Designing a nanobody against an Actinomycetota response regulatory domain-containing protein

The target, a response regulatory domain-containing protein from Actinomycetota: MARDFTQSPVRVVIVDDHRLFVDALALLLGHDERLDVIGTASDGPTAIDLAVDGNAEVAVIDVRMPEVDGIETAKRLKKRSPETSVILVTGLDEPQIAVQAKEAGAVALLKKGALHDQLKEAIIAAASSRQLTKN

The starting nanobody, numbered sequentially along its chain: QVQLVESGGGLVQPGGSLRLSCAASGIIGSIFRAGWYRQAPGKQRELVARSVTGLPTKYADSVKGRFTISRDNDKSTVYLQMNSLKPEDTAVYYCNIFAELADDYGYRQSWGQGTQVTVSS

Co-folded model of the target and the binder:
Amino acid sequence: MARDFTQSPVRVVIVDDHRLFVDALALLLGHDERLDVIGTASDGPTAIDLAVDGNAEVAVIDVRMPEVDGIETAKRLKKRSPETSVILVTGLDEPQIAVQAKEAGAVALLKKGALHDQLKEAIIAAASSRQLTKN
Amino acid sequence: QVQLVESGGGLVQPGGSLRLSCAASGIIGSIFRAGWYRQAPGKQRELVARSVTGLPTKYADSVKGRFTISRDNDKSTVYLQMNSLKPEDTAVYYCNIFAELADDYGYRQSWGQGTQVTVSS
């Protein structure tokens, strides 16, 4: 069955240690009726608890964070909540990041410069794939 | 932590009015998104009204023209004015707020515990 995201919006958490960037994304996504940003976090451990407690469907996680980076955060989140889809976000072109993102189980890796154009639809695609085999 | 205290519910006759209040604590600044939802027995929770900073207010079709959401940012309080009440408006009403935390980093969505509204003769 096709889900009507305007009636059943996708629950989203956003994780990035850069406060102004996180705030901007929360506002950008908060204006889309298909999305329900349930919280933001500035570190991996807090993000994992937020996602688990809030039954997040999609977590948008910055790769570069101090202490516990986004790759490790994604791995831990997949263990605690395998049903939560992870979208990783990076500011730089680093070929190793794409390999690491796949190994961590992320469904997408996006560049920060592309978020205004791509993030909303990437979230919708990730949520749709949870019901069907992703290709 | 965000705490939400809902009040203003009760029993009212058809055609009457009620004003629901939802007072928030544990937040900084203005509320970014505020909403009222309701749930009648055996039904799914539904949106009644939603106010998002910078966007037009959205109302469920069944309440347009009768209900008005508003905010008092100085009191961190959200209101729902309900006029011309009908028996079909009977439900538990829930406040939902998305705002920046006062004592922690980030934004959080929070739900109130609910207040009963009963419209009956």

All structures and binding outcomes described here are computational predictions, and none has been measured.

1. What happens when the binder's Tyr107, in CDR3, is changed to Trp? The variant is predicted to bind better and becomes the running best. Tyr107 rests against the target's Asp23, while its backbone hydrogen-bonds to Thr40 in a target loop. Trp keeps those backbone bonds, adds a hydrogen bond to Asp23 and spreads over the target's Ala26, Leu27 and Thr40. Elsewhere, the binder's Asp104 gains a salt bridge to the target's Arg19. The indole probably suits this spot because it pairs a broad nonpolar face, able to cover the helix, with an NH that can donate to a carboxylate.

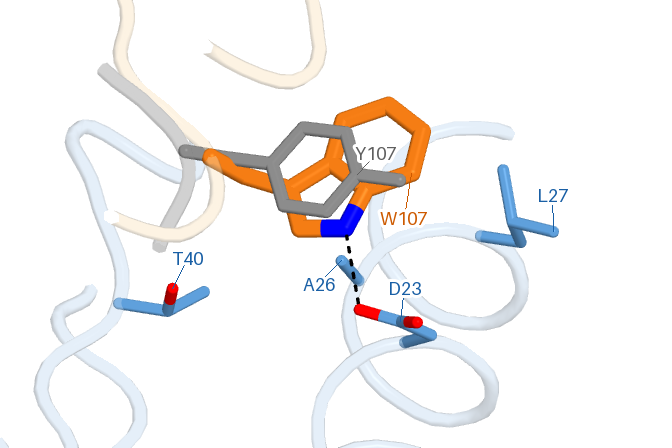
Tyr107 to Trp, with the old side chain in gray, the new one in orange and the target's Asp23, Ala26, Leu27 and Thr40 in blue. The close-ups each come from a single predicted structure, whose polar contacts are dashed; some don't hold up in repeat predictions, and the text doesn't count them.

2. How does the binder fare with Phe32 to Val in CDR1? It comes out far behind in the prediction, so Phe32 stays. The phenyl ring lies across Leu27, Gly30 and His31 on the target helix. With Val, the complex cannot be placed reliably, which leaves no new contacts to compare. Glycine has no side chain and exposes a flat patch of helix that a ring can cover, and Val may simply be too short to do the same.

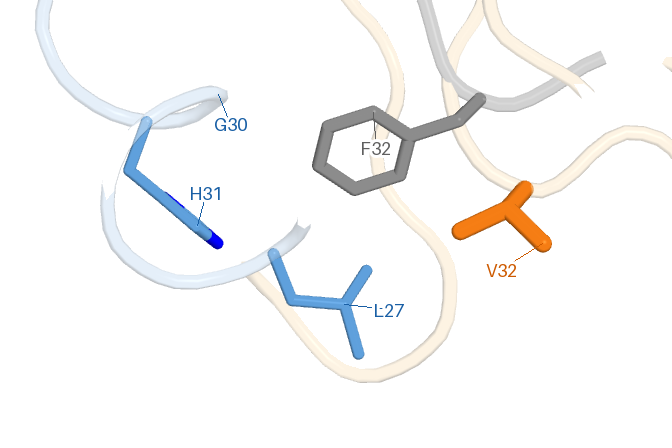
Phe32 to Val, shown with the target's Leu27, Gly30 and His31.

3. And what of Phe32 to Ile at the same CDR1 position? This replacement is expected to reduce affinity sharply, and the running best is unchanged. Again, Phe's contacts with the target's Leu27, Gly30 and His31 give way to an uncertain binding arrangement. Ile is larger than Val and strongly hydrophobic, so nonpolar character alone seems insufficient. Both side chains branch close to the backbone, and neither has the reach or flat face of Phe.

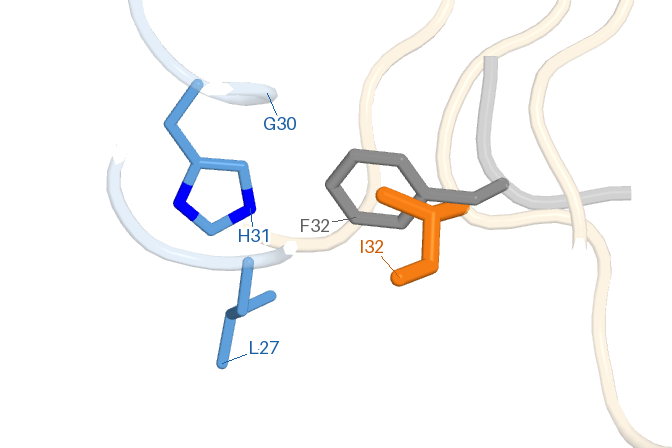
Phe32 to Ile beside Leu27, Gly30 and His31 of the target.

4. What does Phe98 to Val do in the binder's CDR3? It gives a much poorer predicted binder and is not kept. Phe98 touches the target's Ala26 and Val37, spanning a nonpolar patch between the helix and a neighboring strand. The Val variant has no dependable modelled position on the target. A plausible reading is that the shorter side chain leaves this patch unfilled, though the ring might also help support the binder's own loop.

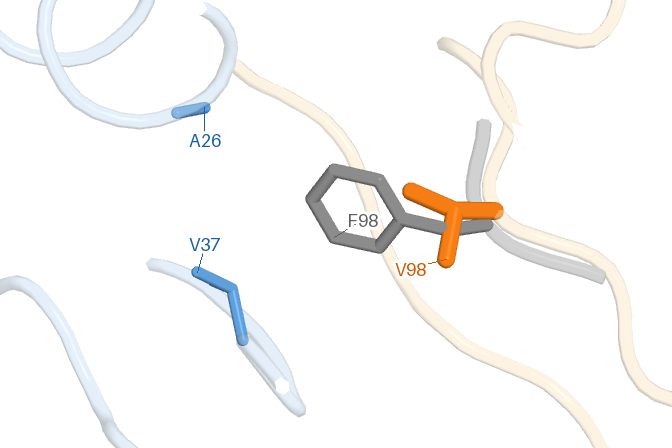
Phe98 to Val, with the variant laid onto the earlier design's pose near the target's Ala26 and Val37.

5. What follows from reversing a CDR3 charge with Glu100 to Arg? The replacement is predicted to be advantageous and joins the running best. Glu100 forms a salt bridge with the target's Arg19 but also sits near the like charge of Asp23. Arg bridges to Asp23 instead, although it now has Arg19 as a like-charged neighbor. The binder's Asp104 loses its own bridge to Arg19, while Tyr105 comes to lie against that residue. With opposite charges so close together on the target helix, either choice is a compromise, and pairing with Asp23 appears to be the more favorable one.

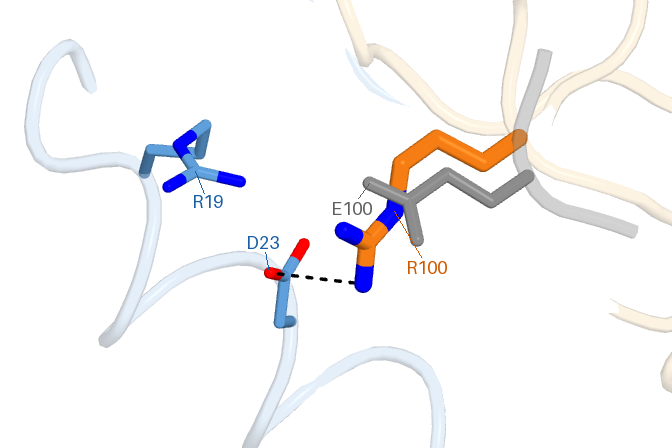
Glu100 to Arg, shown with the target's Arg19 and Asp23.

6. How do Val52 to Ile and Lys58 to Arg in CDR2, together with Tyr105 to Trp in CDR3, affect the binder? The combination comes out ahead in the prediction, and all three are carried forward. Val52 only grazes the target's Gly30 and His31, whereas the longer Ile settles against His31. Lys58, by this stage only brushing the target's Thr6 and Glu33, gives way to an Arg that forms a salt bridge with Glu33. Tyr105 leans on the target's Arg19, while Trp covers Asp17, His18, Arg19, Val22 and Ser42, where the helix meets nearby loops. Each gain is chemically reasonable, but the replacements arrive together, so none can be given the credit alone.

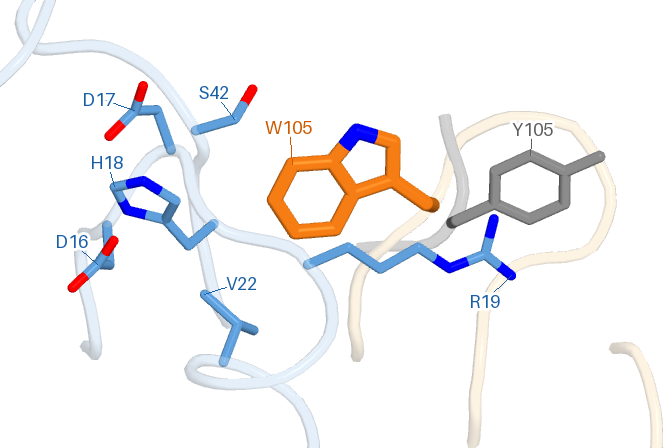
Tyr105 to Trp among the target's Asp16, Asp17, His18, Arg19, Val22 and Ser42.

7. Where does Arg100 to Gln leave the binder's CDR3? The variant is predicted to bind far worse, and Arg100 remains. Gln removes the like-charge pairing with the target's Arg19 and still reaches Asp23, but through a neutral hydrogen bond in place of a salt bridge. The binder's Trp105 also loses contact with the target's Asp17. This suggests that Arg's charge and length are worth more here than relief from repulsion by Arg19.

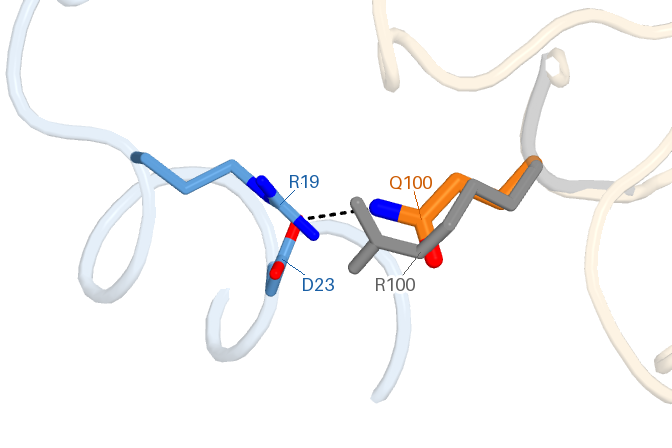
Arg100 to Gln next to Arg19 and Asp23 of the target.

8. What is the effect of Phe98 to Pro in CDR3? It is predicted to be highly damaging and is discarded. Where Phe meets the target's Ala26 and Val37, Pro makes no consistent contact. The binder's Arg33 gives up its salt bridge to the target's Asp36 and its hydrogen bond to the Val37 backbone, turning to the backbone of Gly30, Asp32 and Leu35. The binder's Thr53 also loses its backbone hydrogen bond to the target's His31. Like Val, Pro probably leaves the nonpolar patch empty, and its restricted backbone may add to the disturbance.

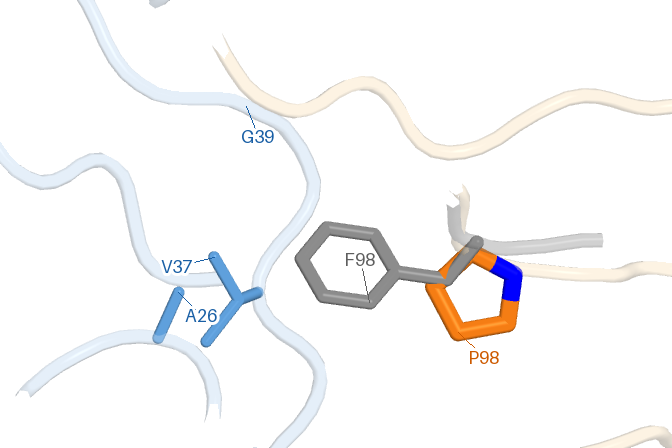
Phe98 to Pro, shown with the target's Ala26, Val37 and Gly39.

9. How does Ile52 to Leu, an exchange of isomers in CDR2, turn out? Leu makes a poorer predicted binder, so the running best keeps Ile. Both side chains rest against the target's His31, and the local contacts do not explain the difference. The visible loss is elsewhere, in the hydrogen bond from the binder's Arg33 to the backbone of the target's Val37. The altered branching may shift how the binder's loops sit, but that is only an inference.

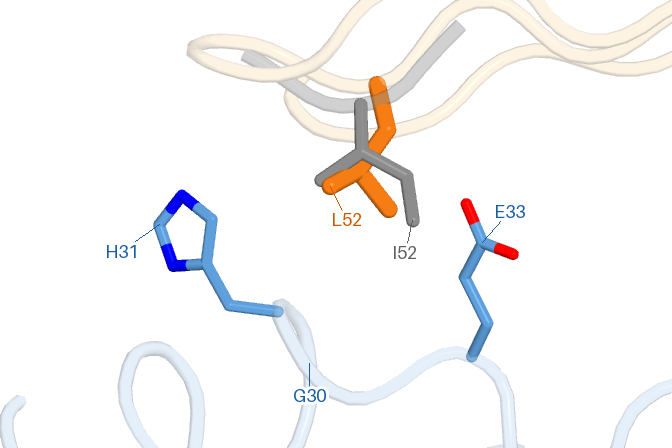
Ile52 to Leu near the target's Gly30, His31 and Glu33.

10. What comes of Arg100 to Thr in CDR3? The replacement is expected to reduce affinity greatly and is not adopted. Arg bridges to the target's Asp23 while lying near Arg19, whereas Thr has no lasting contact with the target. It is probably too short to reach the acid, and it has no charge to attract it. Taken with Glu and Gln, this points to a preference for a long, positive side chain.

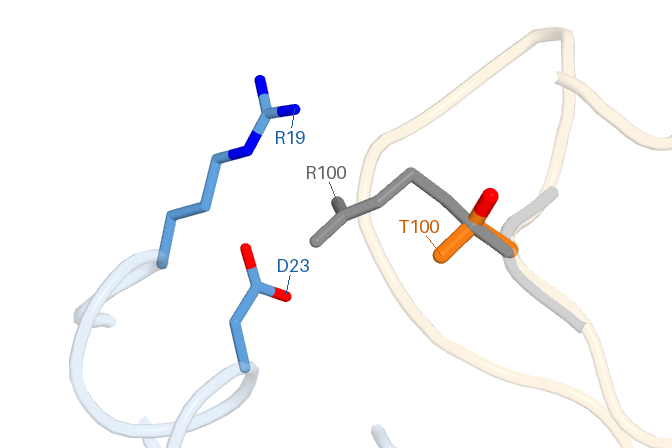
Arg100 to Thr, with the target's Arg19 and Asp23 alongside.

11. What does Gly106 to Ser do between the binder's Trp105 and Trp107? The variant comes out behind in the prediction, and Gly106 is retained. Gly and Ser each make only glancing contact with the target's Thr40, so the added hydroxyl finds no useful partner on the target. Meanwhile, Trp105 loses its contacts with the target's Asp17, Val22 and Ser42. Glycine can adopt backbone angles that other residues find costly, and that freedom may let CDR3 seat the neighboring ring.

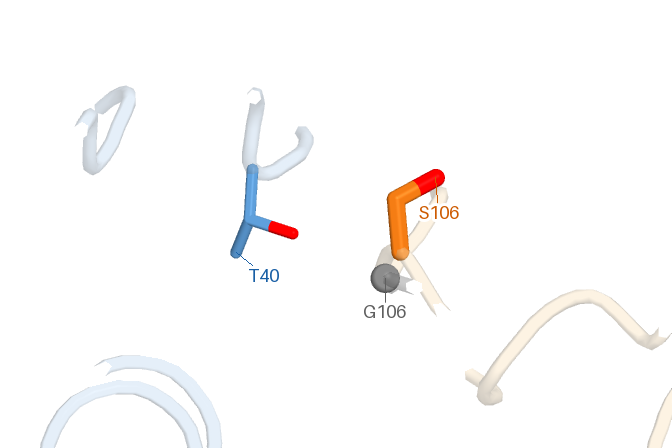
Gly106 to Ser beside the target's Thr40.

12. How does the binder respond to Gln109 to Glu in CDR3? This is expected to enhance affinity, and the variant becomes the running best. Gln109 lies against the target's Ile38 and shares a backbone-to-backbone hydrogen bond with it. Glu, almost the same shape, preserves both interactions and adds a salt bridge to Arg11 on a target strand. It also sits near the like charge of the target's Asp36, but the binder's Arg50 now bridges to that acid and Arg33 presses against it. The new charge pairs seem to outweigh the repulsion.

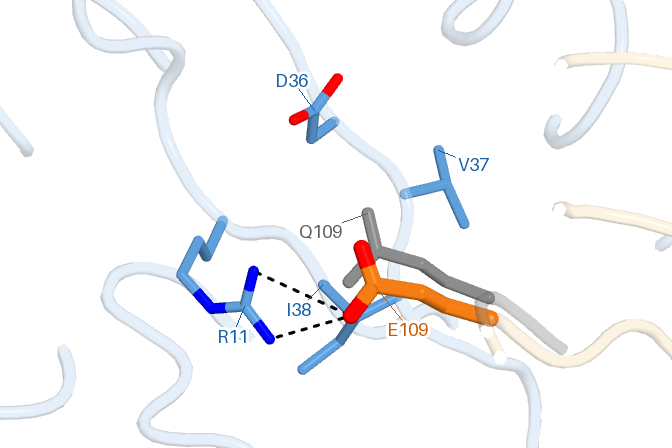
Gln109 to Glu, shown with the target's Arg11, Asp36, Val37 and Ile38.

13. What happens with Phe32 to Trp and Arg33 to Lys in CDR1, plus Arg100 to His in CDR3? The variant is predicted to bind much worse, and none of the replacements is kept. In the running best, Phe32 covers the target's Leu27, Gly30 and His31. Arg33 lies against the target's Asp36, forms a salt bridge with it and hydrogen-bonds to the Val37 backbone, while Arg100 now makes only marginal contact with Asp23. The variant yields no trustworthy complex. Trp may be too bulky, Lys lacks Arg's spread of hydrogen-bond donors, and His is shorter and mostly neutral, but the loss cannot be assigned to any one of them.

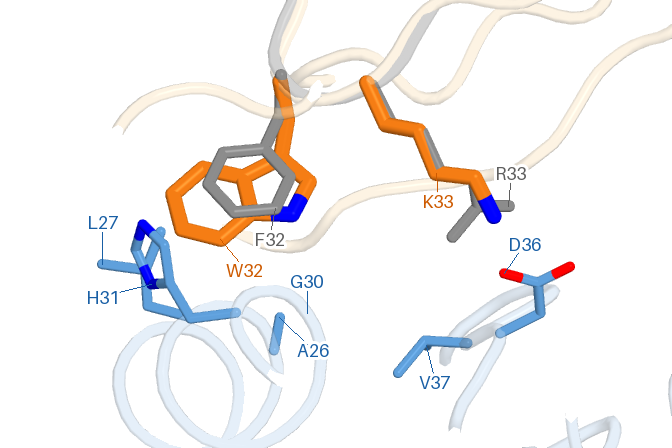
Phe32 to Trp and Arg33 to Lys, with the variant laid onto the earlier design's pose near the target's Ala26, Leu27, Gly30, His31, Asp36 and Val37.

14. What does adding a hydroxyl through Phe98 to Tyr do in CDR3? The result is a poorer predicted binder, and Phe98 stays. Both rings sit against the target's Val37, so the contacts offer no clear explanation. The hydroxyl gains no hydrogen bond to the target and may be awkward to bury in nonpolar surroundings. The setback is smaller than those seen with Val and Pro, which fits a site that favors an aromatic ring, preferably without a polar tip.

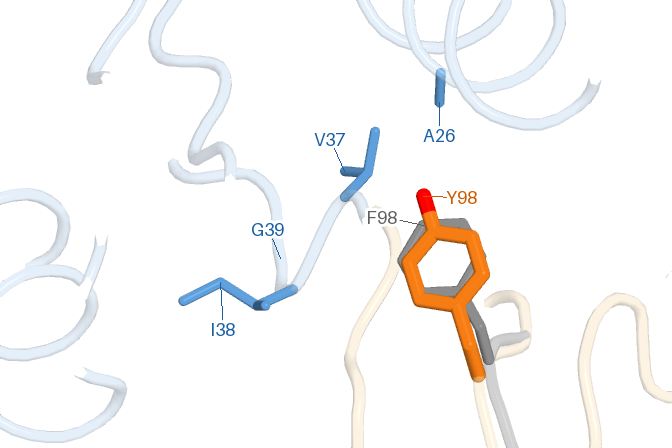
Phe98 to Tyr among the target's Ala26, Val37, Ile38 and Gly39.

15. How does Leu55 to Ile play out in the binder's CDR2? It is predicted to be tolerated, with essentially no change, so the running best keeps Leu. Leu55 touches the target's His31 at the end of the helix, and Ile touches both His31 and Glu33. The extra contact brings no evident benefit, perhaps because a nonpolar side chain has little to offer an acidic one. Either branching pattern appears to fit.

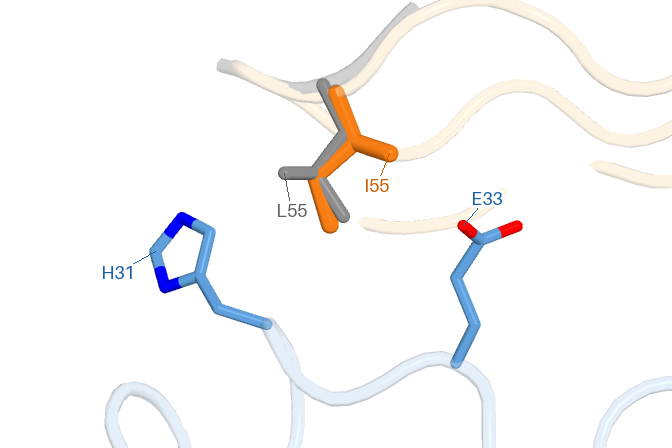
Leu55 to Ile, shown with His31 and Glu33 of the target.

16. What is the outcome of Trp107 to Leu in CDR3? The variant falls far behind in the prediction, and Trp107 is kept. Leu preserves the backbone hydrogen bonds and the contact with the target's Thr40, but loses the hydrogen bond to Asp23 and the coverage of Ala26 and Leu27. The binder's Phe32 also comes away from the target's Gly30 and His31, while Trp105 picks up Ala41. Since Tyr, Trp and Leu all make the backbone bonds, the differences probably lie in how well each side chain engages the helix.

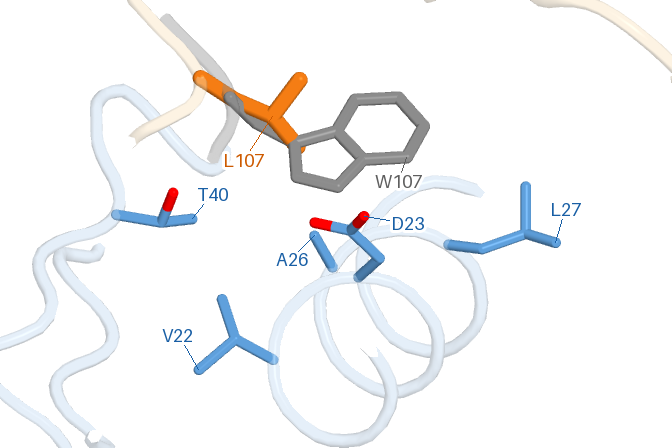
Trp107 to Leu near the target's Val22, Asp23, Ala26, Leu27 and Thr40.

The best design overall comes from round 12 and carries Val52 to Ile, Lys58 to Arg, Glu100 to Arg, Tyr105 to Trp, Tyr107 to Trp and Gln109 to Glu. It is predicted to bind far better than the starting nanobody, and its interface is modelled with confidence.

The final sequence: QVQLVESGGGLVQPGGSLRLSCAASGIIGSIFRAGWYRQAPGKQRELVARSITGLPTRYADSVKGRFTISRDNDKSTVYLQMNSLKPEDTAVYYCNIFARLADDWGWRESWGQGTQVTVSS

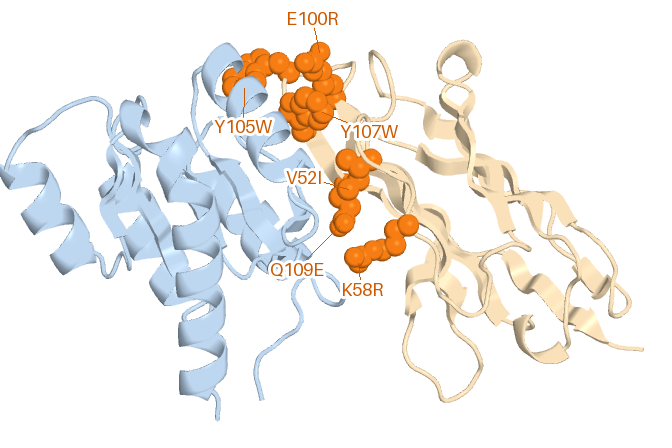
The whole final complex, with the target in pale blue, the binder in pale orange and the side chains that differ from the start as orange spheres.

For this target, the predictions favor aromatic rings along the helix and the strand beside it. On the binder, that means Phe32 over the target's Leu27, Gly30 and His31, Phe98 against Val37, and Trp107 covering Ala26 and Leu27 while hydrogen-bonding to Asp23. Trp105 extends the coverage toward the target's Arg19 and Val22, though its benefit is not tested alone. Backbone hydrogen bonds tie the binder's Trp107 and Glu109 to the target's Thr40 and Ile38, and Thr53 to His31. The binder's Arg108 also bonds to the Thr40 backbone and rests on the target's Leu50.

Around these contacts, the predictions favor matched charges: the binder's Arg33 and Arg50 with the target's Asp36, Arg58 with Glu33, and Glu109 with Arg11. Arg is the preferred residue among those tried at binder position 100, even though its bridge to Asp23 fades in the final model. They also favor Gly at 106 and Ile over Leu at 52, while 55 accepts either Leu or Ile. They argue against smaller aliphatic side chains at 32, 98 or 107, a hydroxyl on the ring at 98, and neutral or acidic replacements for Arg100.